Design review of a minibinder against Pantoea NinB

The target is the NinB protein from Pantoea, or possibly one domain of it: MNIPPQGIRLTSQNFITVSESISEDLRRGRSFRLRLEPWSERRTLSQNALFHLWMKELSDFLIKRGRSQCSPEWCKDAMKFTFLGFETNTYTDVKTGAQIERESLRMTSKLRASEMHHFMTQVQSWSLDIGCFLKVPATSEFFELSRKQEE

The starting minibinder, of 75 residues: MKEKKYKLSKNDFLVLQYYFFFKGVDPPESLKKGDGKVTRKEAEEMLEYVEEQLKKEPTKKARVMYRILKEALAQ

A model of the two together, with the target as the first chain:
Amino acid sequence: MNIPPQGIRLTSQNFITVSESISEDLRRGRSFRLRLEPWSERRTLSQNALFHLWMKELSDFLIKRGRSQCSPEWCKDAMKFTFLGFETNTYTDVKTGAQIERESLRMTSKLRASEMHHFMTQVQSWSLDIGCFLKVPATSEFFELSRKQEE
Amino acid sequence: MKEKKYKLSKNDFLVLQYYFFFKGVDPPESLKKGDGKVTRKEAEEMLEYVEEQLKKEPTKKARVMYRILKEALAQ
């Protein structure tokens, strides 16, 4: 039995056939490492992953236009500053027990999927206004959420 | 008459950069260099702009900029 690099999609239709093939291979002395994971036909690109790719595209665009300070990390935080803003965190000073408030940029990892979609839509619109066309793969969560919002 | 520079935390300096980048105002030269320092004149000019923005619309972003600049000038 040849095992493809991404593994075998196990379904109710092929379970017996796969099991019989495995049993035959085991009897011949072959050994396997078995992993059972939910099957994804194709890895869907998460919103966070696409956002980071967008920041590389935006950085390249801006650097080519003479903005050498606009690294991908700079762009990422600039978009968070612009469209998410600040959150206030309260900390306790270990020495005094006093509460200290500090502002920090909101983290994209704390956004619900709909909030992240809205944020990325604002980034896309802004980038388009400056002539930067951010790529949206059809196999991405952002694309799926955009399609669902059209009724 | 050397111009004193005030050091800002990395986070405070970066958010000042972002603020002026998106406002379409020509940023002070120290923000363009990215060394984390601003002159007193630059901080006062930025504060003047931020104070004007607060009169138009008291956003959290403008209030944070105001605090950063006031703390820098109080050094």
């Amino acid at each position: 039995m040849n095992i493809p690099p991404q593994g075998i999609r196990l379904t109710s239709q092929n379970f017996i056939t796969v099991s019989e093939s495995i049993s035959e291979d085991l009897r011949r002395g072959r050994s396997f490492r078995l992993r059972l994971e939910p099957w994804s036909e194709r890895r869907t690109l998460s919103q966070n992953a696409l956002f980071h790719l967008w920041m590389k595209e935006l950085s390249d665009f801006l650097i080519k236009r003479g903005r050498s300070q606009c690294s991908p990390e700079w762009c990422k935080d600039a978009m968070k500053f612009t469209f998410l803003g600040f959150e206030t965190n309260t900390y306790t000073d270990v020495k005094t027990g006093a509460q200290i408030e500090r502002e920090s940029l909101r983290m994209t990892s704390k956004l619900r999927a709909s909030e992240m979609h809205h944020f990325m839509t604002q980034v896309q619109s802004w980038s388009l206004d400056i002539g930067c066309f951010l790529k949206v793969p059809a196999t991405s969560e952002f694309f799926e959420l955009s399609r669902k919002q059209e009724e | 008459m050397k111009e004193k520079k005030y050091k800002l935390s990395k986070n405070d300096f970066l958010v000042l950069q972002y603020y002026f980048f998106f406002k379409g105002v020509d940023p002070p030269e120290s923000l363009k260099k990215g060394d984390g320092k601003v002159t007193r004149k630059e901080a006062e000019e930025m504060l003047e702009y931020v104070e004007e923005q607060l009169k138009k619309e008291p956003t959290k972003k403008a209030r944070v900029m105001y605090r950063i600049l006031k703390e820098a000038l109080a050094q």

All structures and effects described here come from a computer model's assessment of the interface, not from measurement.

The first design changes the binder by F21D and F22N in helix 1 and V64Y in helix 4, and it underperforms the start in silico. Two aromatic side chains become small and polar, and a valine gives way to a ring. The model places neither sequence reliably on the target, so contacts cannot explain the difference.

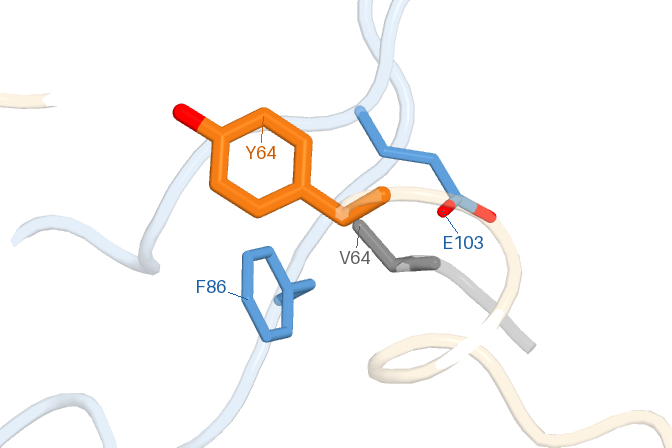
V64Y near target F86 and E103, with the old side chain gray, the new one orange and target residues blue. Dashes in these pictures mark polar contacts in a single prediction; the text counts only contacts that most of the models share.

With Q17Y and Y18I in helix 1, predicted binding is weaker. The replacements in effect move a tyrosine back one position, but again there is no dependable complex to interpret. The start remains the parent sequence.

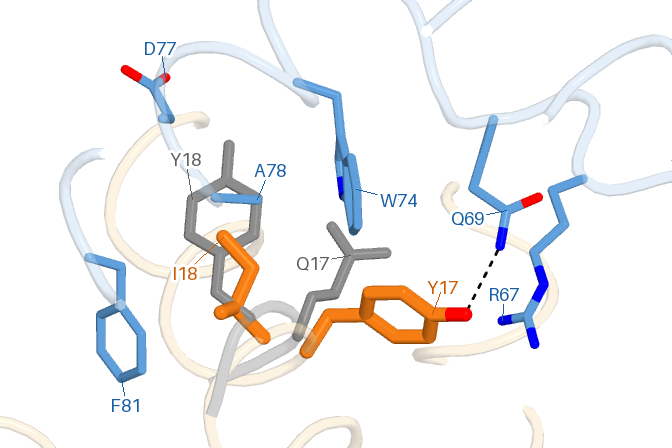
Y18I and Q17Y with target R67, Q69, W74, D77, A78 and F81.

Combining F22M in helix 1 with G34N in a loop has a positive predicted effect. The binder now takes a defined position, with its M22 against target M79, T82, F83 and W126, while its N34 only grazes target Q69. Flexible methionine may fit this largely nonpolar patch better than a rigid ring, though neither replacement is tested alone. This design becomes the parent sequence.

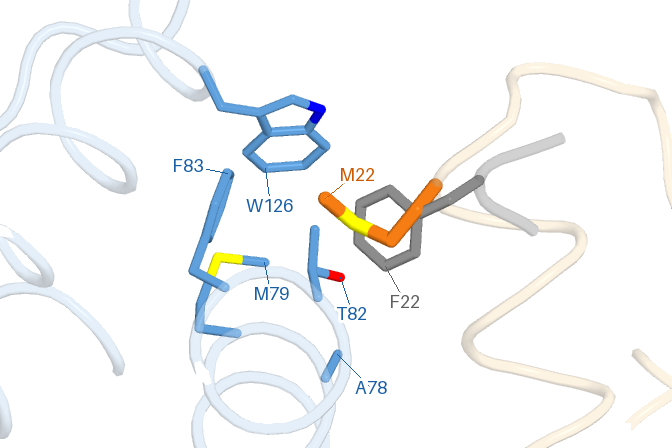
F22M with target A78, M79, T82, F83 and W126.

F21Y and R67Q make the binder less likely to bind, by the model. In the parent sequence, F21 lies against target L62, R67, W74 and W126, and the binder's own R67, in helix 4, forms a salt bridge with target E103, despite the like charge of target R102 nearby. The variant has no reliable placement, perhaps because a hydroxyl suits the pocket poorly, because the charge pair is gone, or both.

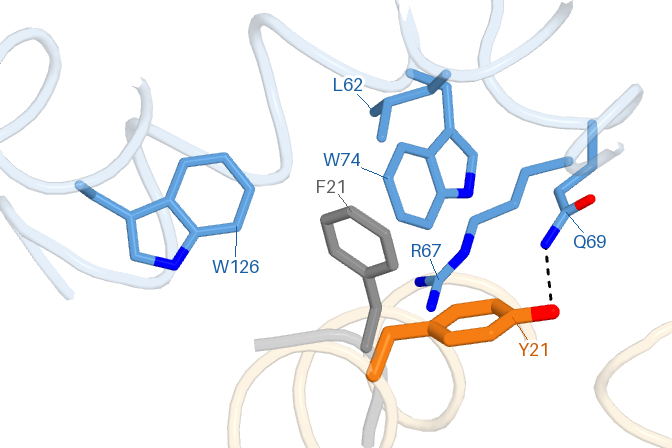
F21Y among target L62, R67, Q69, W74 and W126.

Next come Y18R and Y19L, and predicted binding is much weaker. Binder Y18 rests on target W74, D77, A78 and F81, and binder Y19 also meets that F81. Arginine could in principle pair with target D77, yet the complex becomes uncertain, which suggests that this surface prefers rings at one or both positions.

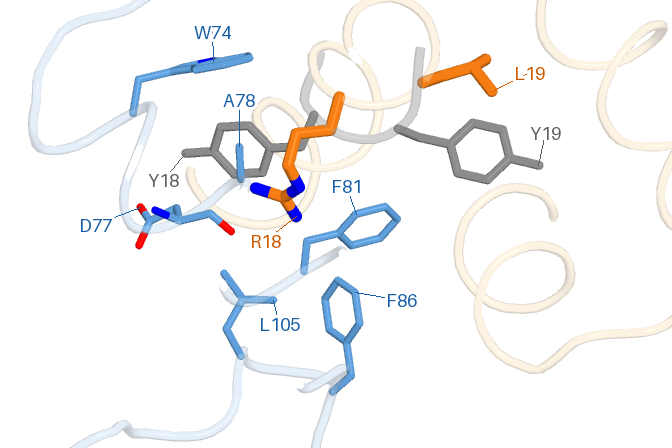
Y18R and Y19L with target W74, D77, A78, F81, F86 and L105.

A design carrying Y18F and K61R underperforms in silico. Binder K61, in helix 4, lies along target F81 and T82 and hydrogen bonds to their backbone. Although both replacements are conservative, the model no longer settles on a complex. Arginine's broader tip may fit that backbone badly, but its effect is not separated from the loss of the tyrosine hydroxyl.

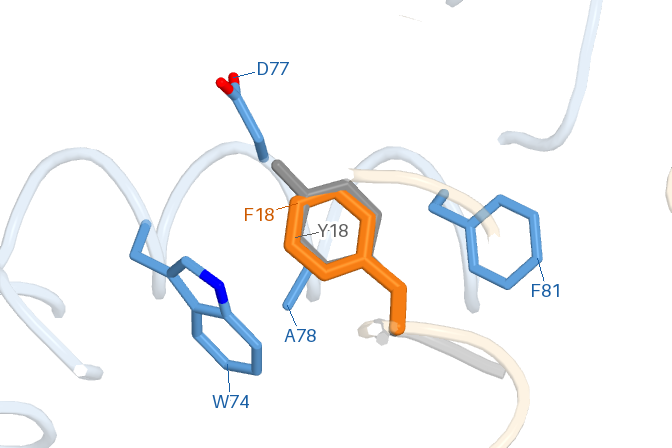
Y18F with target W74, D77, A78 and F81.

Pairing Y18F with M22R leaves predicted binding about the same. Binder F18 keeps the tyrosine's partners, while R22 finds no lasting contact. Binder Q17 loses its hydrogen bond to target W74, and binder F21 leaves target L62 and W74. New packing of binder K60, K61 and M65 against target F86 may compensate. The parent sequence is retained.

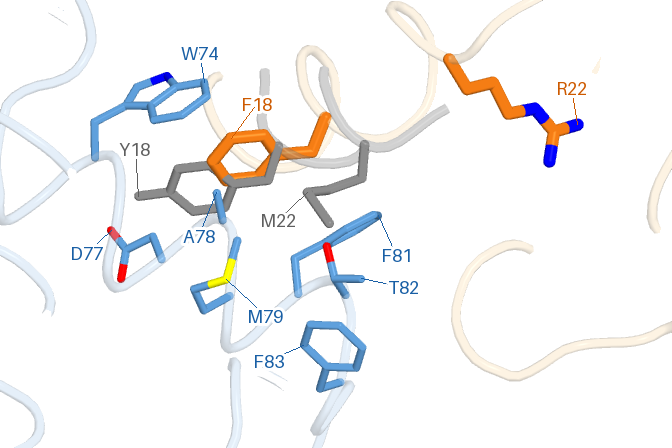
Y18F and M22R with target W74, D77, M79, F81, T82 and F83.

Y18W with M22W is expected to reduce affinity sharply. In the parent sequence, these positions cover adjoining patches, around target A78 and F81 and around target M79 and T82. No trustworthy complex emerges with the tryptophans, plausibly because at least one is too bulky.

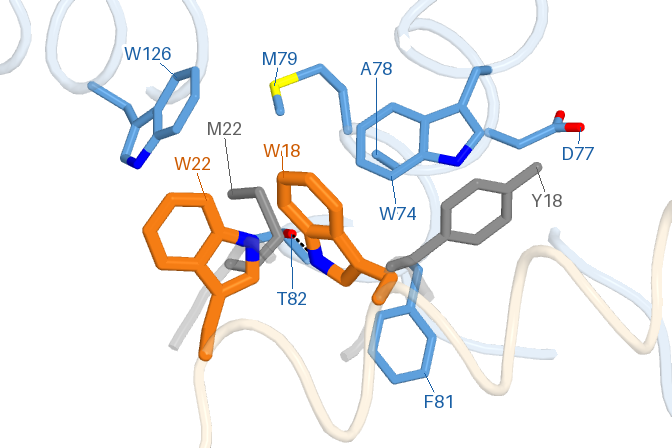
Y18W and M22W with target W74, A78, M79, F81, T82 and W126.

For Y19W and F21D, the predicted effect is strongly negative. The first replacement enlarges a ring that touches target F81, and the second puts a carboxylate where phenylalanine meets target L62, W74 and W126. The cost of burying a charge could explain why the placement becomes uncertain, even with target R67 close by.

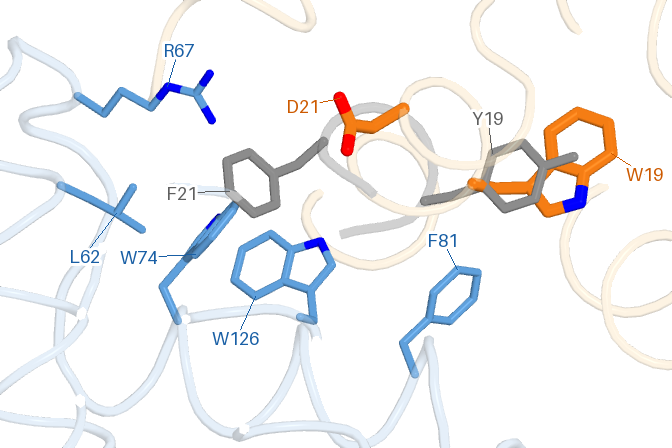
F21D and Y19W with target L62, R67, W74, F81 and W126.

The design with Y18N, F21E and K60Y is far less likely to bind, by the model. It removes the binder rings that contact target W74, along with the lysine that hydrogen bonds to target T88, and it lacks a clear binding mode. Lost aromatic packing is a reasonable explanation, but the replacements cannot be weighed separately.

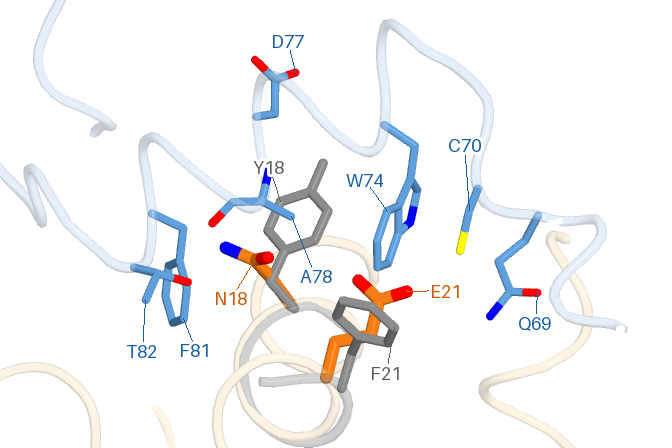
Y18N and F21E, overlaid on the parent sequence's pose, with target Q69, W74, D77, A78 and F81.

Introducing Q17L and F21M gives much weaker predicted binding. Binder Q17 touches and hydrogen bonds to target W74, and leucine's side chain cannot make that bond. Methionine keeps position 21 nonpolar but lacks a flat ring. The model cannot place this variant with confidence, so hydrophobicity alone seems insufficient here.

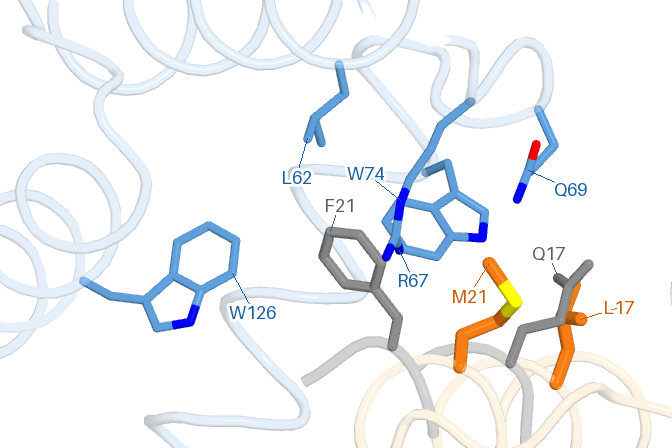
F21M and Q17L with target L62, R67, Q69, W74 and W126.

Together, Y18F, N34S and K61S underperform by a wide margin in silico. No dependable complex remains. Binder N34 has only a marginal contact with target Q69, and F18 has already shown that it can keep the tyrosine's partners. Suspicion therefore falls on binder S61, probably too short to reach target F81 and T82, although it is not isolated.

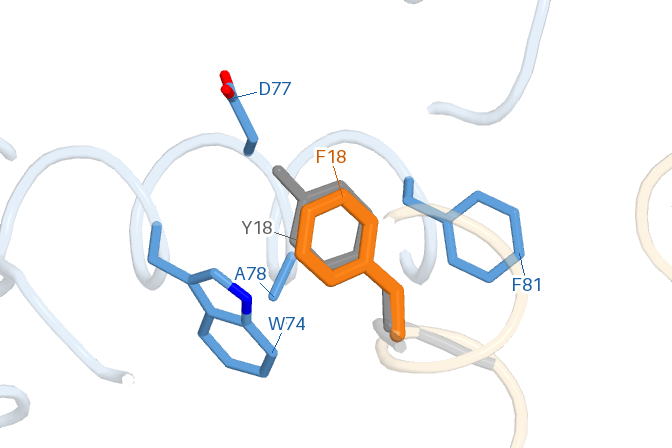
Y18F beside target W74, D77, A78 and F81.

The replacements L14F and M22K are expected to reduce affinity greatly. Binder L14 only brushes target W74, whereas M22 is well seated by target M79 and W126. The variant's position is unresolved. A larger residue at 14 may crowd the interface, or lysine may suit 22 poorly, though the earlier neutral design with M22R cautions against blaming charge alone.

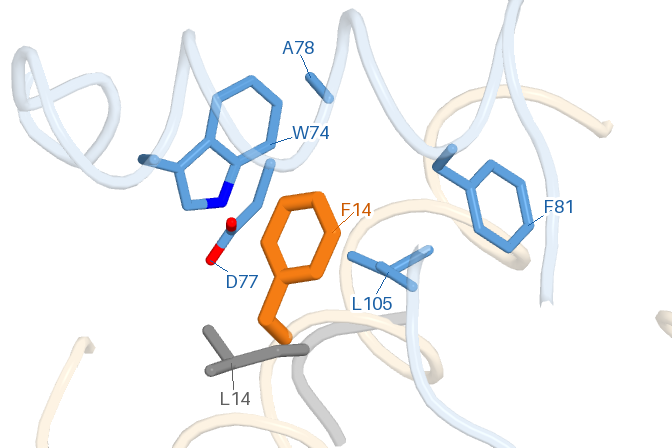
L14F with target W74, D77, A78, F81 and L105.

With V15F in helix 1 and K32I in helix 2, predicted binding is much stronger. Binder F15 keeps valine's contacts with target F81 and F86 and also reaches target L105, while position 32 still just skims target Q69. Binder N34 now packs against that glutamine, and binder K60 and K61 against target F86. A ring filling a hydrophobic gap is the likelier cause, but the replacements come as a pair, and both enter the parent sequence.

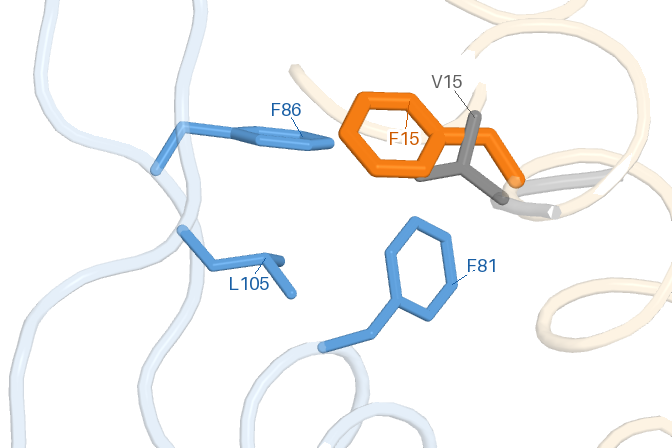
V15F with target F81, F86 and L105.

A design adding F13I, Y18F and G36D outperforms this parent sequence in silico. Neither position 13 in helix 1 nor loop position 36 holds a target contact before or after, and F18 still sits on target W74, D77, A78 and F81. Binder L31 and I32 gain backbone hydrogen bonds to target Q69, while binder N34 loses its packing there and K61 its bond to the backbone of target F81. A small repositioning may help, but the contacts do not identify which replacement matters. All three are carried forward.

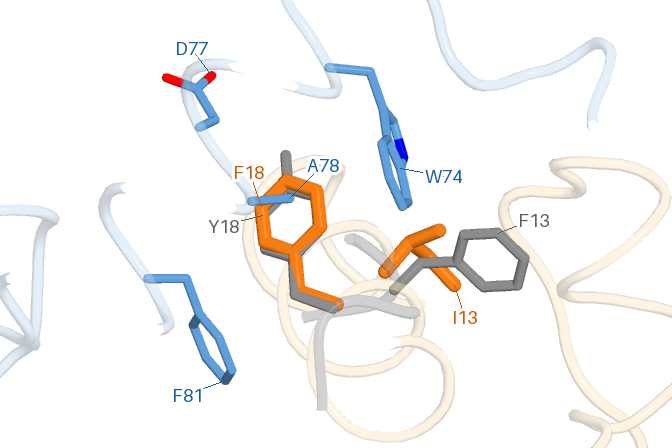
Y18F and F13I with target W74, D77, A78 and F81.

The predicted effect of M22R with E71F is strongly negative. Binder M22 gives up its packing with target M79, T82 and W126, binder E71 in helix 4 loses its salt bridge to target R102, and neither new side chain finds a steady partner. Binder K61 regains its bond to target F81, but Q17 loses its bond to target W74, and F21 parts from target L62 and R67. Since M22R was tolerated earlier, the lost salt bridge or the changed background may account for the difference.

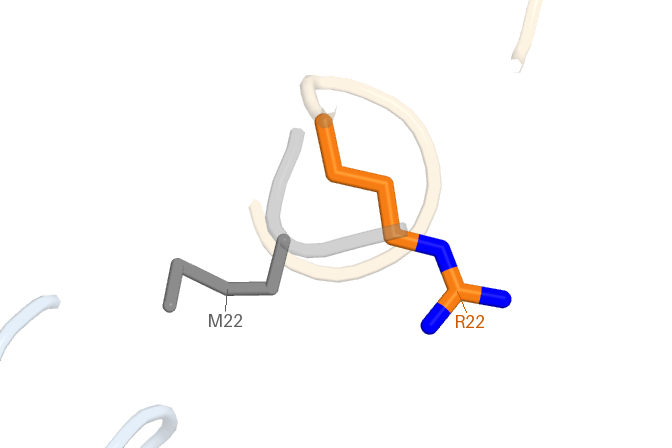
M22R, with the parent binder overlaid on the new pose and no target residue near enough to draw.

Q17G, F18M and M65V yield a design far less likely to bind, by the model. Binder M18 keeps the ring's neighbors, but G17 loses the hydrogen bond to target W74, and V65 in helix 4 lacks methionine's contact with target F81. The backbone bonds to target Q69 also disappear. These losses probably add up, and glycine may loosen helix 1 as well.

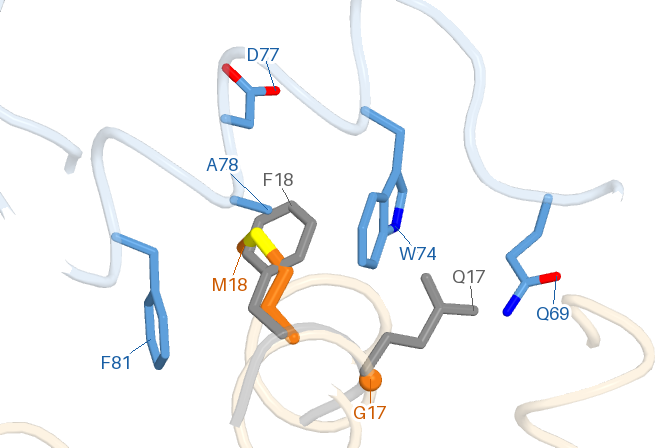
F18M and Q17G with target Q69, W74, D77, A78 and F81.

The best design overall carries F13I, V15F, Y18F, F22M, K32I, G34N and G36D. It has a confidently modelled interface and far stronger predicted binding than the start: MKEKKYKLSKNDILFLQFYFFMKGVDPPESLIKNDDKVTRKEAEEMLEYVEEQLKKEPTKKARVMYRILKEALAQ

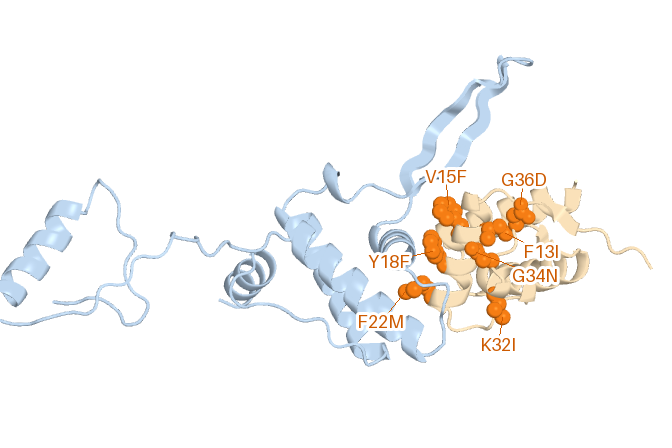
The final complex, with the target pale blue, the binder pale orange and side chains that differ from the start as orange spheres.

Against NinB, the predictions favor a largely nonpolar face on binder helix 1. It offers F15 to target F81, F86 and L105, F18 to the surface between target W74 and F81, and Y19 to that same F81. Phenylalanine at 21 suits the pocket of target L62, R67, W74 and W126, and flexible methionine at 22 suits target M79, T82 and W126.

Around this core, the model favors hydrogen bonds from binder Q17 to target W74 and from the binder backbone at 31 and 32 to target Q69. On helix 4, the long lysines K60 and K61 lie against target F86 and bond to target T88 and the T82 backbone, respectively, while binder V64 and M65 add nonpolar packing. Binder R67 and E71 complement the charges of target E103 and R102.

The predictions disfavor designs that replace binder F21, Q17 or K61, put tryptophan or a nonaromatic residue at 18, or remove either salt bridge. Bulky or charged residues at 22 appear in no improved design. Every design changes several positions at once, so these preferences for individual side chains remain inferences.